Client: My target is an antibiotic biosynthesis monooxygenase from Cytophagales, or possibly one domain of it, and my binder is an antibody Fv.

Target: MSIQVFTVASLEAKEGKLEELKQILVGLAEKTRQEKGNIEYLIIEDPSKPHSLFSIEKWENEEAESKHWKTPHLKDTLAKAEGLLAGEPTMHINKGNLLF

Starting Fv: VH: QVQLVQSGAEVKKPGASVKVSCKASGYQFILPGISWVRQAPGQGIEWMGWIIINFGDTNYAQKVQGRVTMTTDRSTSTAYMDLRSLRSDDTAVYYCARDTGFSFSRGLFDNPMDVWGQGTTVTVSS VL: DVVMTQSPLSLPVTLGQPASISCRSSQSLLDSDGINWLNWFQQRPGQSPRRLIYKASNRSSGVPDRFSGSGSGTDFTLKISRVEAEDVGFYYCMQNSQTPLTFGGGTKVEIK

The two are predicted to dock like this:
């Protein structure tokens, strides 16, 4: 069985920039879902964290997730987000076999 | 918290190569970078370059351009600095240091070298 | 390349007294947003460098408030308000306004 990759990223918008950040991240998700080896790419908001957005991602393997970092659409998205973010985004990556 | 742990000391002859590793733990930033610097015995600090870990993009100081390669292995959270065609004046302590806050508009990290590895002594002698 | 010049090269100090280190850059480090891209590092004997100050005046996390940075453009100062025994070592300024990143030559602080 191949090792799958599960990623959660967190981005916090500057005041007044949340909607613009949402549009940029939704656009990223649309392009990312077309990548070979992307199984899931969700953009969510948590009502308890009203200025934050999160990606919840599932990748077939490490190679697919690594190639994602080389794509123009990810680099372009991060460049566009630079002026919209209140701080540096974070992510947490887990690698393993899906149990359910 | 964030730690950078480097590989052990190396003794090399002129003309050889050395590859120093820098294993990172405890950080969760999307666009971290690793700078490599060196400090010759009794001397100051010289920046050699950086790598943006997730992109693999590098920026090398002109003095070492052509002799240095910086790489990462994302699966082990390890950065590498490979210095080739060693000379006696490459004898130094080599440090890795974490960069954060990459600015696309400036092409630079806003928050440089906030965490340092323990250093790796490289001695080049015949 | 931006040349960074520190003075003094050696600074003998008395415990409990203030100390001041100067750093001068060959080009302005001040950007259009009013940010000075200047950093200060401390290297205690036998240890790795540790960042004290970034953006000219901001203390890094865990750095005692006896350390302060000031200055703008081409002239910068690191001050220690009351020197302690643990402050012995070398101090370096470094600019990150452009690549290559460049350090000053260092200032040795020692207790007399």

Where is the site?

Consultant: It spans a helical face of the target, including Trp69, Lys75 and Leu78, a loop carrying Glu82, Glu88 and Pro89, and the strand through Thr90 and Met91. Every structure and binding effect here is a computed prediction, with nothing measured. Numbering runs sequentially along each chain. Binder residues are marked heavy or light, and unmarked ones are the target's. The template is the best design so far.

Client: Is heavy N54A/F104V/S105A predicted to strengthen binding?

Consultant: No, predicted binding gets far weaker. In the template, heavy Asn54 rests on Trp69, heavy Phe104 covers Leu78 and Ala79, and heavy Ser105 hydrogen-bonds to Glu82. The mutant has no reliable placement. Shrinking all three plausibly removes too much surface, along with a useful hydroxyl.

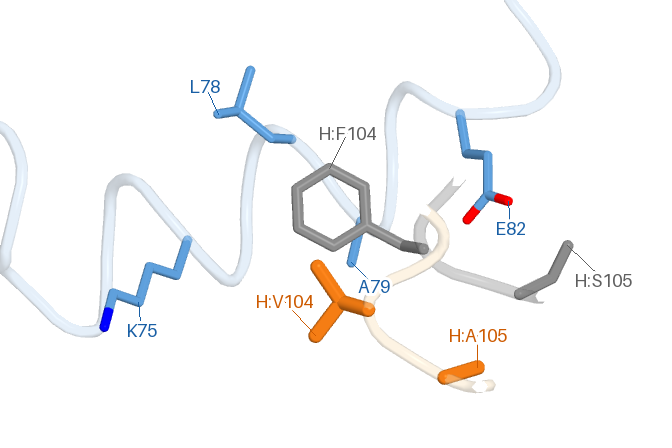
Heavy F104V/S105A near Leu78, Ala79 and Glu82, with old side chains gray, new ones orange and target residues blue. The close-ups each come from a single predicted structure, whose polar contacts are dashed; only those that persist from model to model count as bonds in the text.

Client: Does heavy Q28N improve modelled recognition?

Consultant: Yes, modelled recognition improves. This CDR-H1 position keeps its backbone hydrogen bond with Met91 and adds packing against Thr90. The shorter amide seems to fit more snugly beside the strand. This mutant becomes the template.

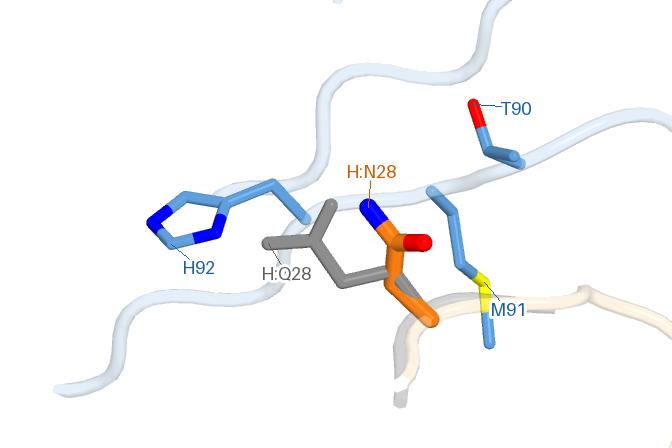
Heavy Q28N beside Thr90, Met91 and His92.

Client: Explain what heavy N28Y/F29L/I30T does to binding.

Consultant: It impairs predicted binding. Heavy positions 28 and 29 both lose Thr90. Heavy Thr30 keeps the isoleucine's neighbours, but its hydrogen bond to Pro89 is no longer backbone to backbone. A polar side chain may also suit the greasy patch by Trp69 and Met91 poorly, though the swaps can't be separated.

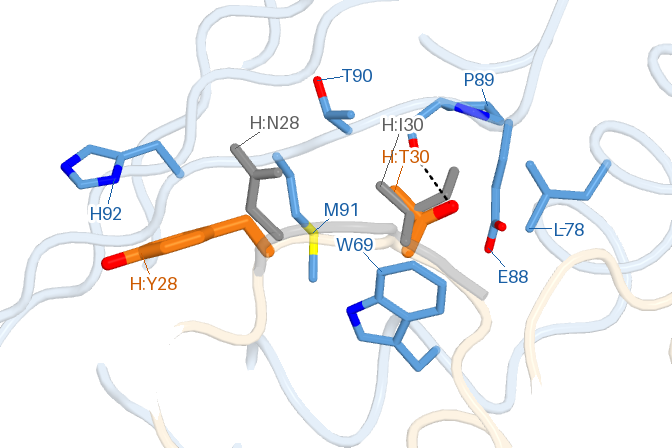
Heavy I30T/N28Y with Trp69, Pro89, Thr90 and Met91.

Client: Does heavy I30W/L31F/F104L make the modelled association less stable?

Consultant: Yes, far less stable, and no convincing bound arrangement emerges. Heavy Ile30 ordinarily nestles among Trp69, Pro89, Thr90 and Met91, while heavy Leu31 grazes Leu78. Two aromatics may overcrowd that space, just as heavy position 104 gives up its ring over the helix.

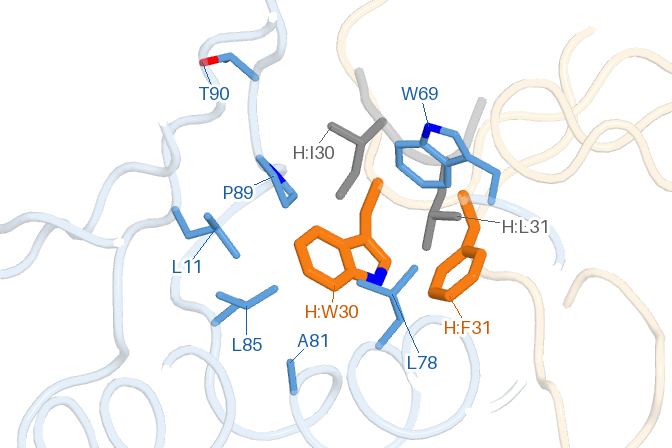
Heavy I30W/L31F with Trp69, Leu78, Pro89 and Thr90.

Client: Is heavy F29L/F55L/T100I with light T99N an improvement or a regression?

Consultant: A predicted improvement. Heavy Leu29 only brushes the stretch from Glu88 to Met91. Heavy Leu55, in CDR-H2, keeps Lys75 and the backbone bond to Lys70 but loses Trp69 and Leu78. Heavy position 100 trades a hydrogen bond to Glu88 for packing, and light position 99 has no lasting contact either way. These contacts don't readily explain the gain. All four swaps enter the template.

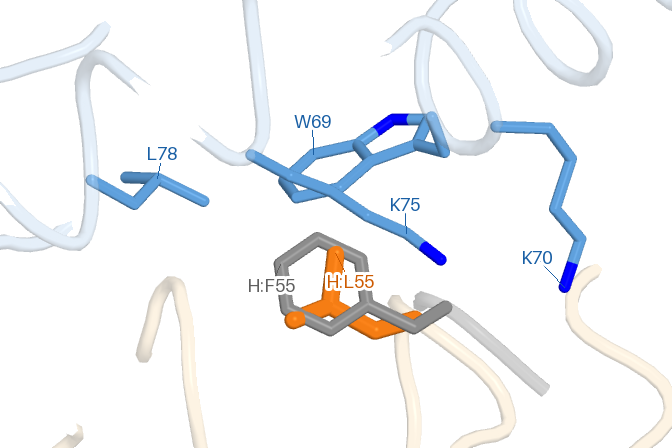
Heavy F55L with Trp69, Lys70, Lys75 and Leu78.

Client: Is predicted binding diminished in heavy G56Q/I100V/G101D?

Consultant: Yes, it is predicted to fall sharply. Heavy Gly101 in CDR-H3 offers Glu88 a backbone hydrogen bond, whereas aspartate puts a negative charge beside it, so repulsion is a likely contributor. Heavy Val100 hardly reaches Glu88, although heavy Leu29 now packs there. Heavy position 56 still just skims Lys70.

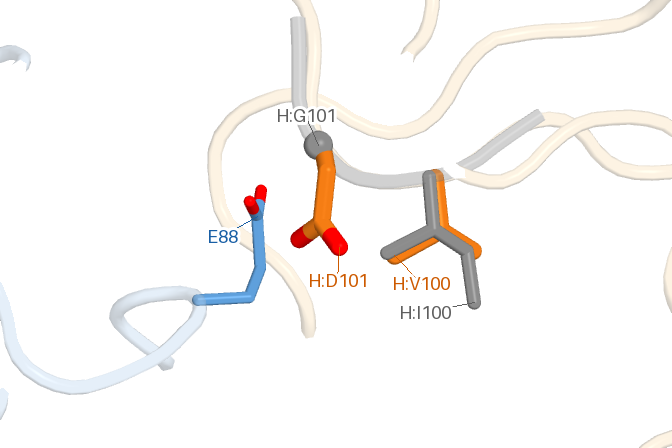
Heavy G101D/I100V beside Glu88.

Client: Does heavy N28I/L31R strengthen binding?

Consultant: No, predicted binding gets weaker. Heavy Arg31 forms a salt bridge and a backbone hydrogen bond with Glu88, but abandons the leucine's contact with Leu78, and heavy Gly101 loses its own bond to Glu88. Heavy Ile28 shifts its packing from Thr90 to Met91. An exposed salt bridge may not repay those losses.

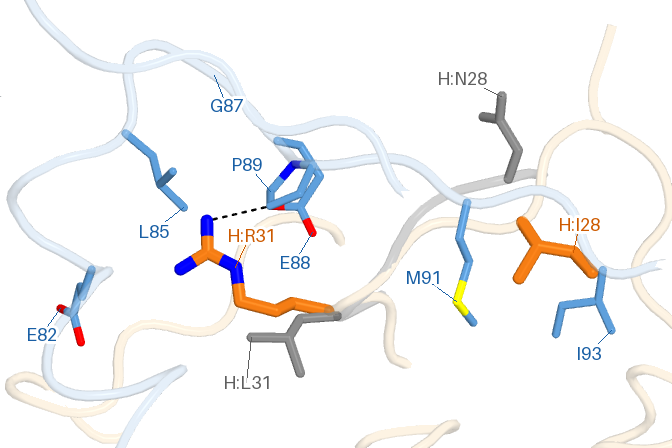
Heavy L31R/N28I with Glu88, Pro89 and Met91.

Client: Does heavy N54F/L55D/I100N improve recognition?

Consultant: No, modelled recognition worsens greatly, with no dependable docking to inspect. The template uses these positions to pack on Trp69, Lys75 and Glu88 respectively. Replacing two hydrophobic side chains with small polar ones may cost that packing, but no single swap can be blamed.

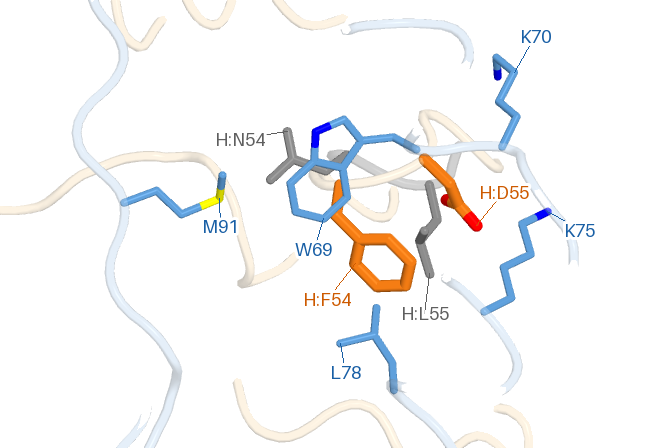
Heavy L55D/N54F with Trp69, Lys70 and Lys75.

Client: What does heavy I30V/D99T do to binding?

Consultant: It enhances predicted binding. Heavy Val30 keeps the isoleucine's packing partners and backbone bond to Pro89. Heavy position 99 has no persistent target contact before or after, and heavy Ile100 comes off Glu88. The contacts leave the gain unexplained, though removing an acid near an acidic target loop might help. Both swaps join the template.

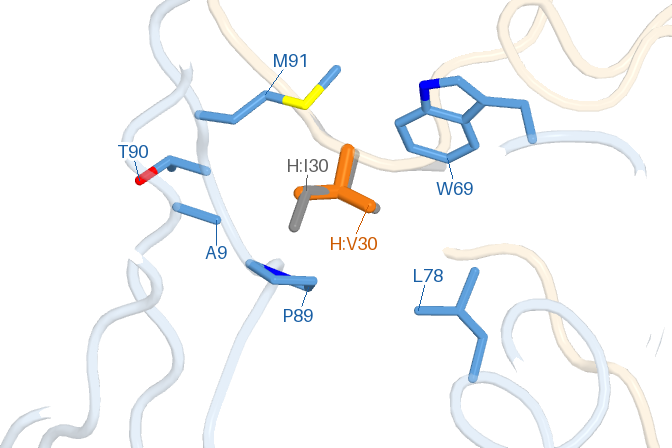
Heavy I30V among Trp69, Pro89, Thr90 and Met91.

Client: Does heavy N54Y make the association less stable?

Consultant: Yes, it is predicted to be less stable. The tyrosine keeps Trp69 and reaches Met91, and heavy Leu55 gains packing on Lys75, but the framework's heavy Arg74 loses Trp69. In this template, the ring may be hard to accommodate without disturbing its neighbours.

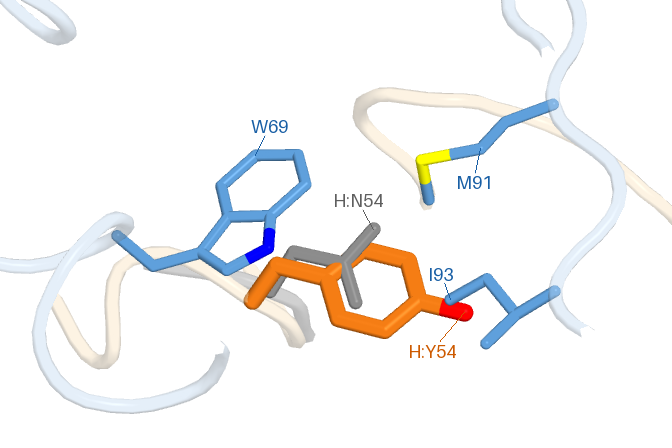
Heavy N54Y with Trp69, Met91 and Ile93.

Client: Is heavy V30I/N54Y with light S97L an improvement or a regression?

Consultant: A large predicted regression. Heavy Tyr54 again spans Trp69 and Met91, while heavy position 30 keeps its packing but loses the backbone bond to Pro89. Two enlarged side chains sharing one patch may nudge CDR-H1 out of place. Light position 97 makes no regular target contact as either residue.

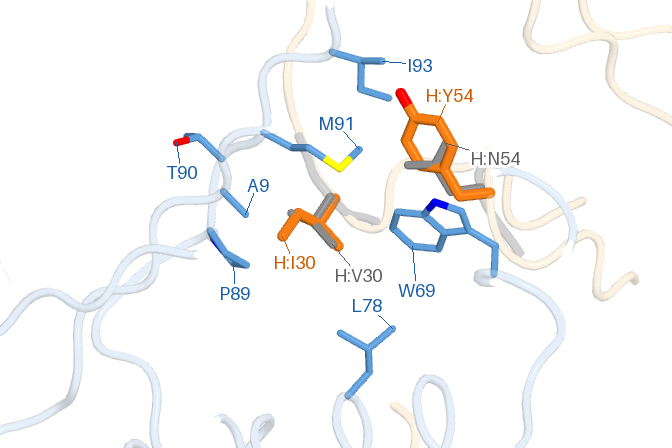
Heavy V30I/N54Y with Trp69, Pro89 and Met91.

Client: Is binding diminished in heavy N28L/L31R/F104I/S105D?

Consultant: Yes, severely in the prediction, which finds no trustworthy pose. Leucine can't reproduce the hydrogen bond heavy Asn28 now makes to His92. Both heavy 31 and heavy 104 lose side chains that pack on Leu78, and heavy Asp105 would put an acid where serine bonds to Glu82. Any of these could contribute.

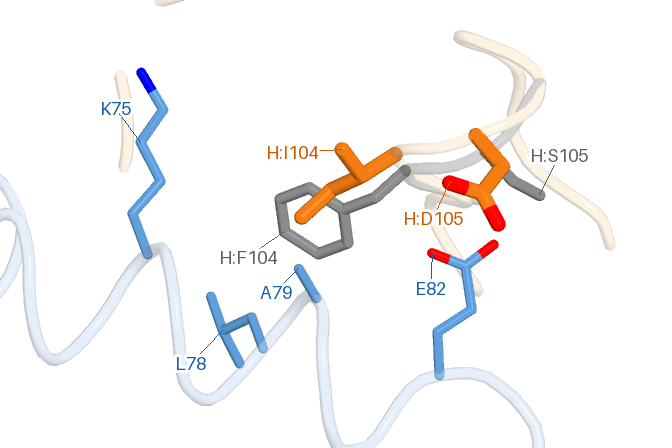
Heavy F104I/S105D near Leu78, Ala79 and Glu82.

Client: Does heavy N28Q/G56F/S103T/S105N strengthen binding?

Consultant: No, computed binding gets much weaker. Heavy Gln28 makes only glancing contact with the strand, losing the bonds to Met91 and His92. At Glu82, heavy Thr103 packs instead of hydrogen-bonding, and heavy Asn105 keeps only its backbone bond. Heavy Leu55 also leaves Trp69. New packing, by heavy Phe56 on Lys70 and heavy Phe104 on Glu82, apparently can't compensate.

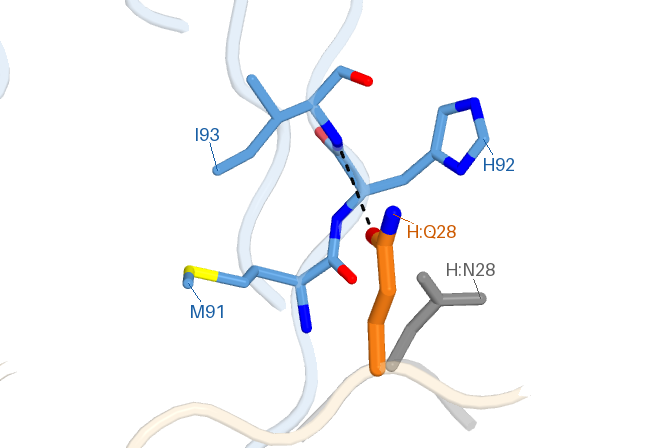
Heavy N28Q beside Met91, His92 and Ile93.

Client: Does heavy P32G/N54Y improve recognition?

Consultant: No; predicted recognition is about the same. Heavy position 32 has no stable target contact either way, yet its loop gains packing: heavy Leu29 on Glu88, heavy Val30 on Leu78 and heavy Leu31 on Pro89. Heavy Tyr54 adds Met91, while heavy Gly101 loses its bond to Glu88. Since the tyrosine alone is unfavorable, glycine's flexibility may let CDR-H1 adjust to it. The template stays.

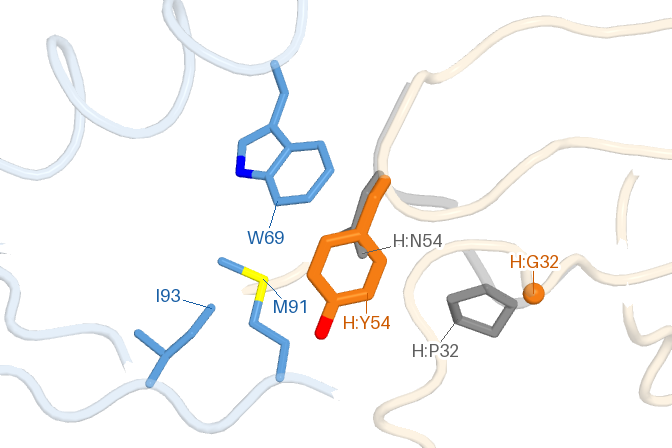
Heavy N54Y/P32G with Trp69, Met91 and Ile93.

Client: Explain what heavy V30I/P32G/N54Y does to binding.

Consultant: It enhances predicted binding. Heavy Ile30 adds Leu78 and keeps its backbone bond to Pro89, heavy Tyr54 adds Met91, and heavy Asn28 gains a bond to the Met91 backbone. Heavy Leu29 picks up Glu88, and heavy Leu31 moves from Leu78 to Pro89. Heavy Arg74 loses Trp69, and heavy Gly101 loses Glu88. Only the isoleucine distinguishes this from the previous mutant, so it helps here, perhaps by filling a more flexible loop's spare room. This becomes the template.

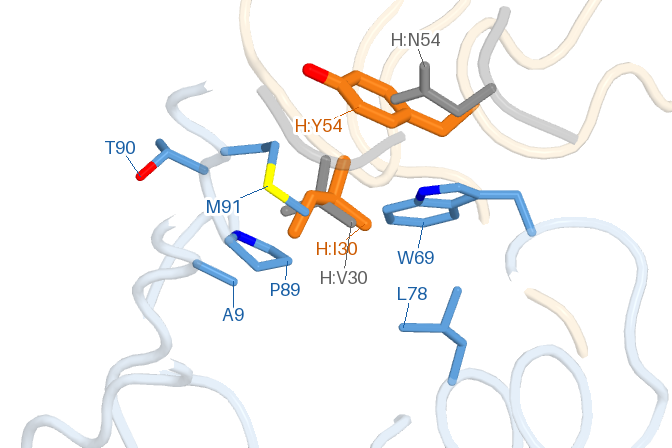
Heavy V30I/N54Y with Trp69, Leu78, Pro89 and Met91.

Client: Does light S97L make the association less stable?

Consultant: No, predicted stability is about the same, and the template stays. Neither residue at this CDR-L3 position holds a target contact. That hints that the earlier large regression containing this swap owes more to pairing heavy Ile30 and heavy Tyr54 with heavy Pro32, although the templates differ.

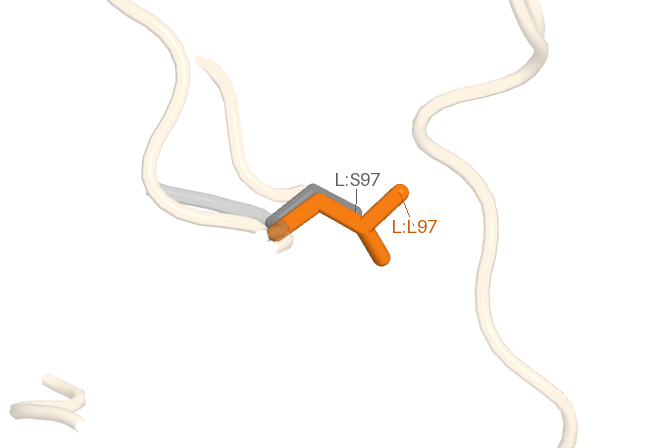
Light S97L, with no target residue close enough to draw.

Client: Is heavy L31M/G56Y/I100P an improvement or a regression?

Consultant: A predicted regression, despite added contacts. Heavy Met31 adds Leu78, heavy Tyr56 bonds to Ser66 and packs on Lys70, heavy Arg74 meets Trp69 and Ile93, and heavy Ser75 bonds to Lys95. However, heavy Pro100 scarcely reaches Glu88, and heavy Ser105 loses its backbone bond to Glu82. Proline may distort CDR-H3, though it isn't tested alone.

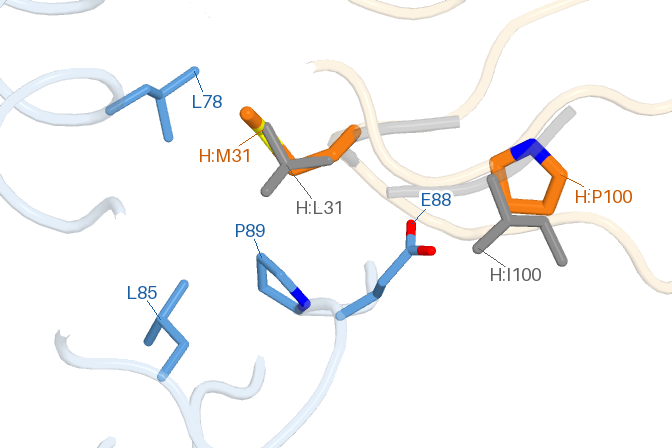
Heavy L31M/I100P with Leu78, Glu88 and Pro89.

Client: Which design comes out best overall?

Consultant: The one carrying heavy Q28N/F29L/P32G/N54Y/F55L/D99T/T100I and light T99N, with heavy position 30 back at isoleucine. It is predicted to bind far better than the start, with a confidently modelled interface.

Final Fv: VH: QVQLVQSGAEVKKPGASVKVSCKASGYNLILGGISWVRQAPGQGIEWMGWIIIYLGDTNYAQKVQGRVTMTTDRSTSTAYMDLRSLRSDDTAVYYCARTIGFSFSRGLFDNPMDVWGQGTTVTVSS VL: DVVMTQSPLSLPVTLGQPASISCRSSQSLLDSDGINWLNWFQQRPGQSPRRLIYKASNRSSGVPDRFSGSGSGTDFTLKISRVEAEDVGFYYCMQNSQNPLTFGGGTKVEIK

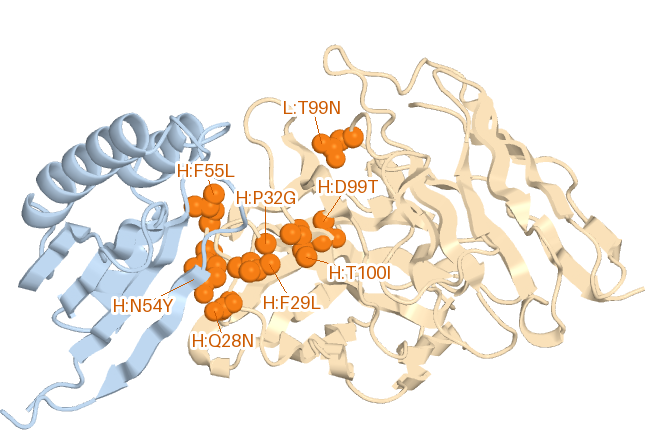
The whole final complex, with the target pale blue, the binder pale orange and side chains that differ from the start as orange spheres.

Client: So what does this target want from a binder?

Consultant: The predictions favor a heavy-chain interface anchored by backbone bonds from CDR-H1 to Pro89 and Met91. They favor asparagine at heavy 28 and a branched hydrophobic residue at heavy 30, set among Trp69, Leu78, Pro89 and Met91. Isoleucine there and tyrosine at heavy 54 do well together when heavy 32 is glycine.

The best model also has leucines at heavy 29, 31 and 55, isoleucine at heavy 100 against Glu88, heavy Phe104 over Leu78 and Ala79, and serines at heavy 103 and 105 bonding to Glu82. Salt bridges link heavy Asp57 to Lys75 and heavy Arg74 to Glu65, though neither is tested by a swap.

Mostly on the evidence of combined swaps, the predictions disfavor acids facing Glu82 or Glu88, tryptophan or threonine at heavy 30, arginine at heavy 31, larger residues at heavy 56 and smaller ones at heavy 104. Extra contacts tend not to pay when the hydrogen bonds to Glu82, Pro89 or Met91 give way.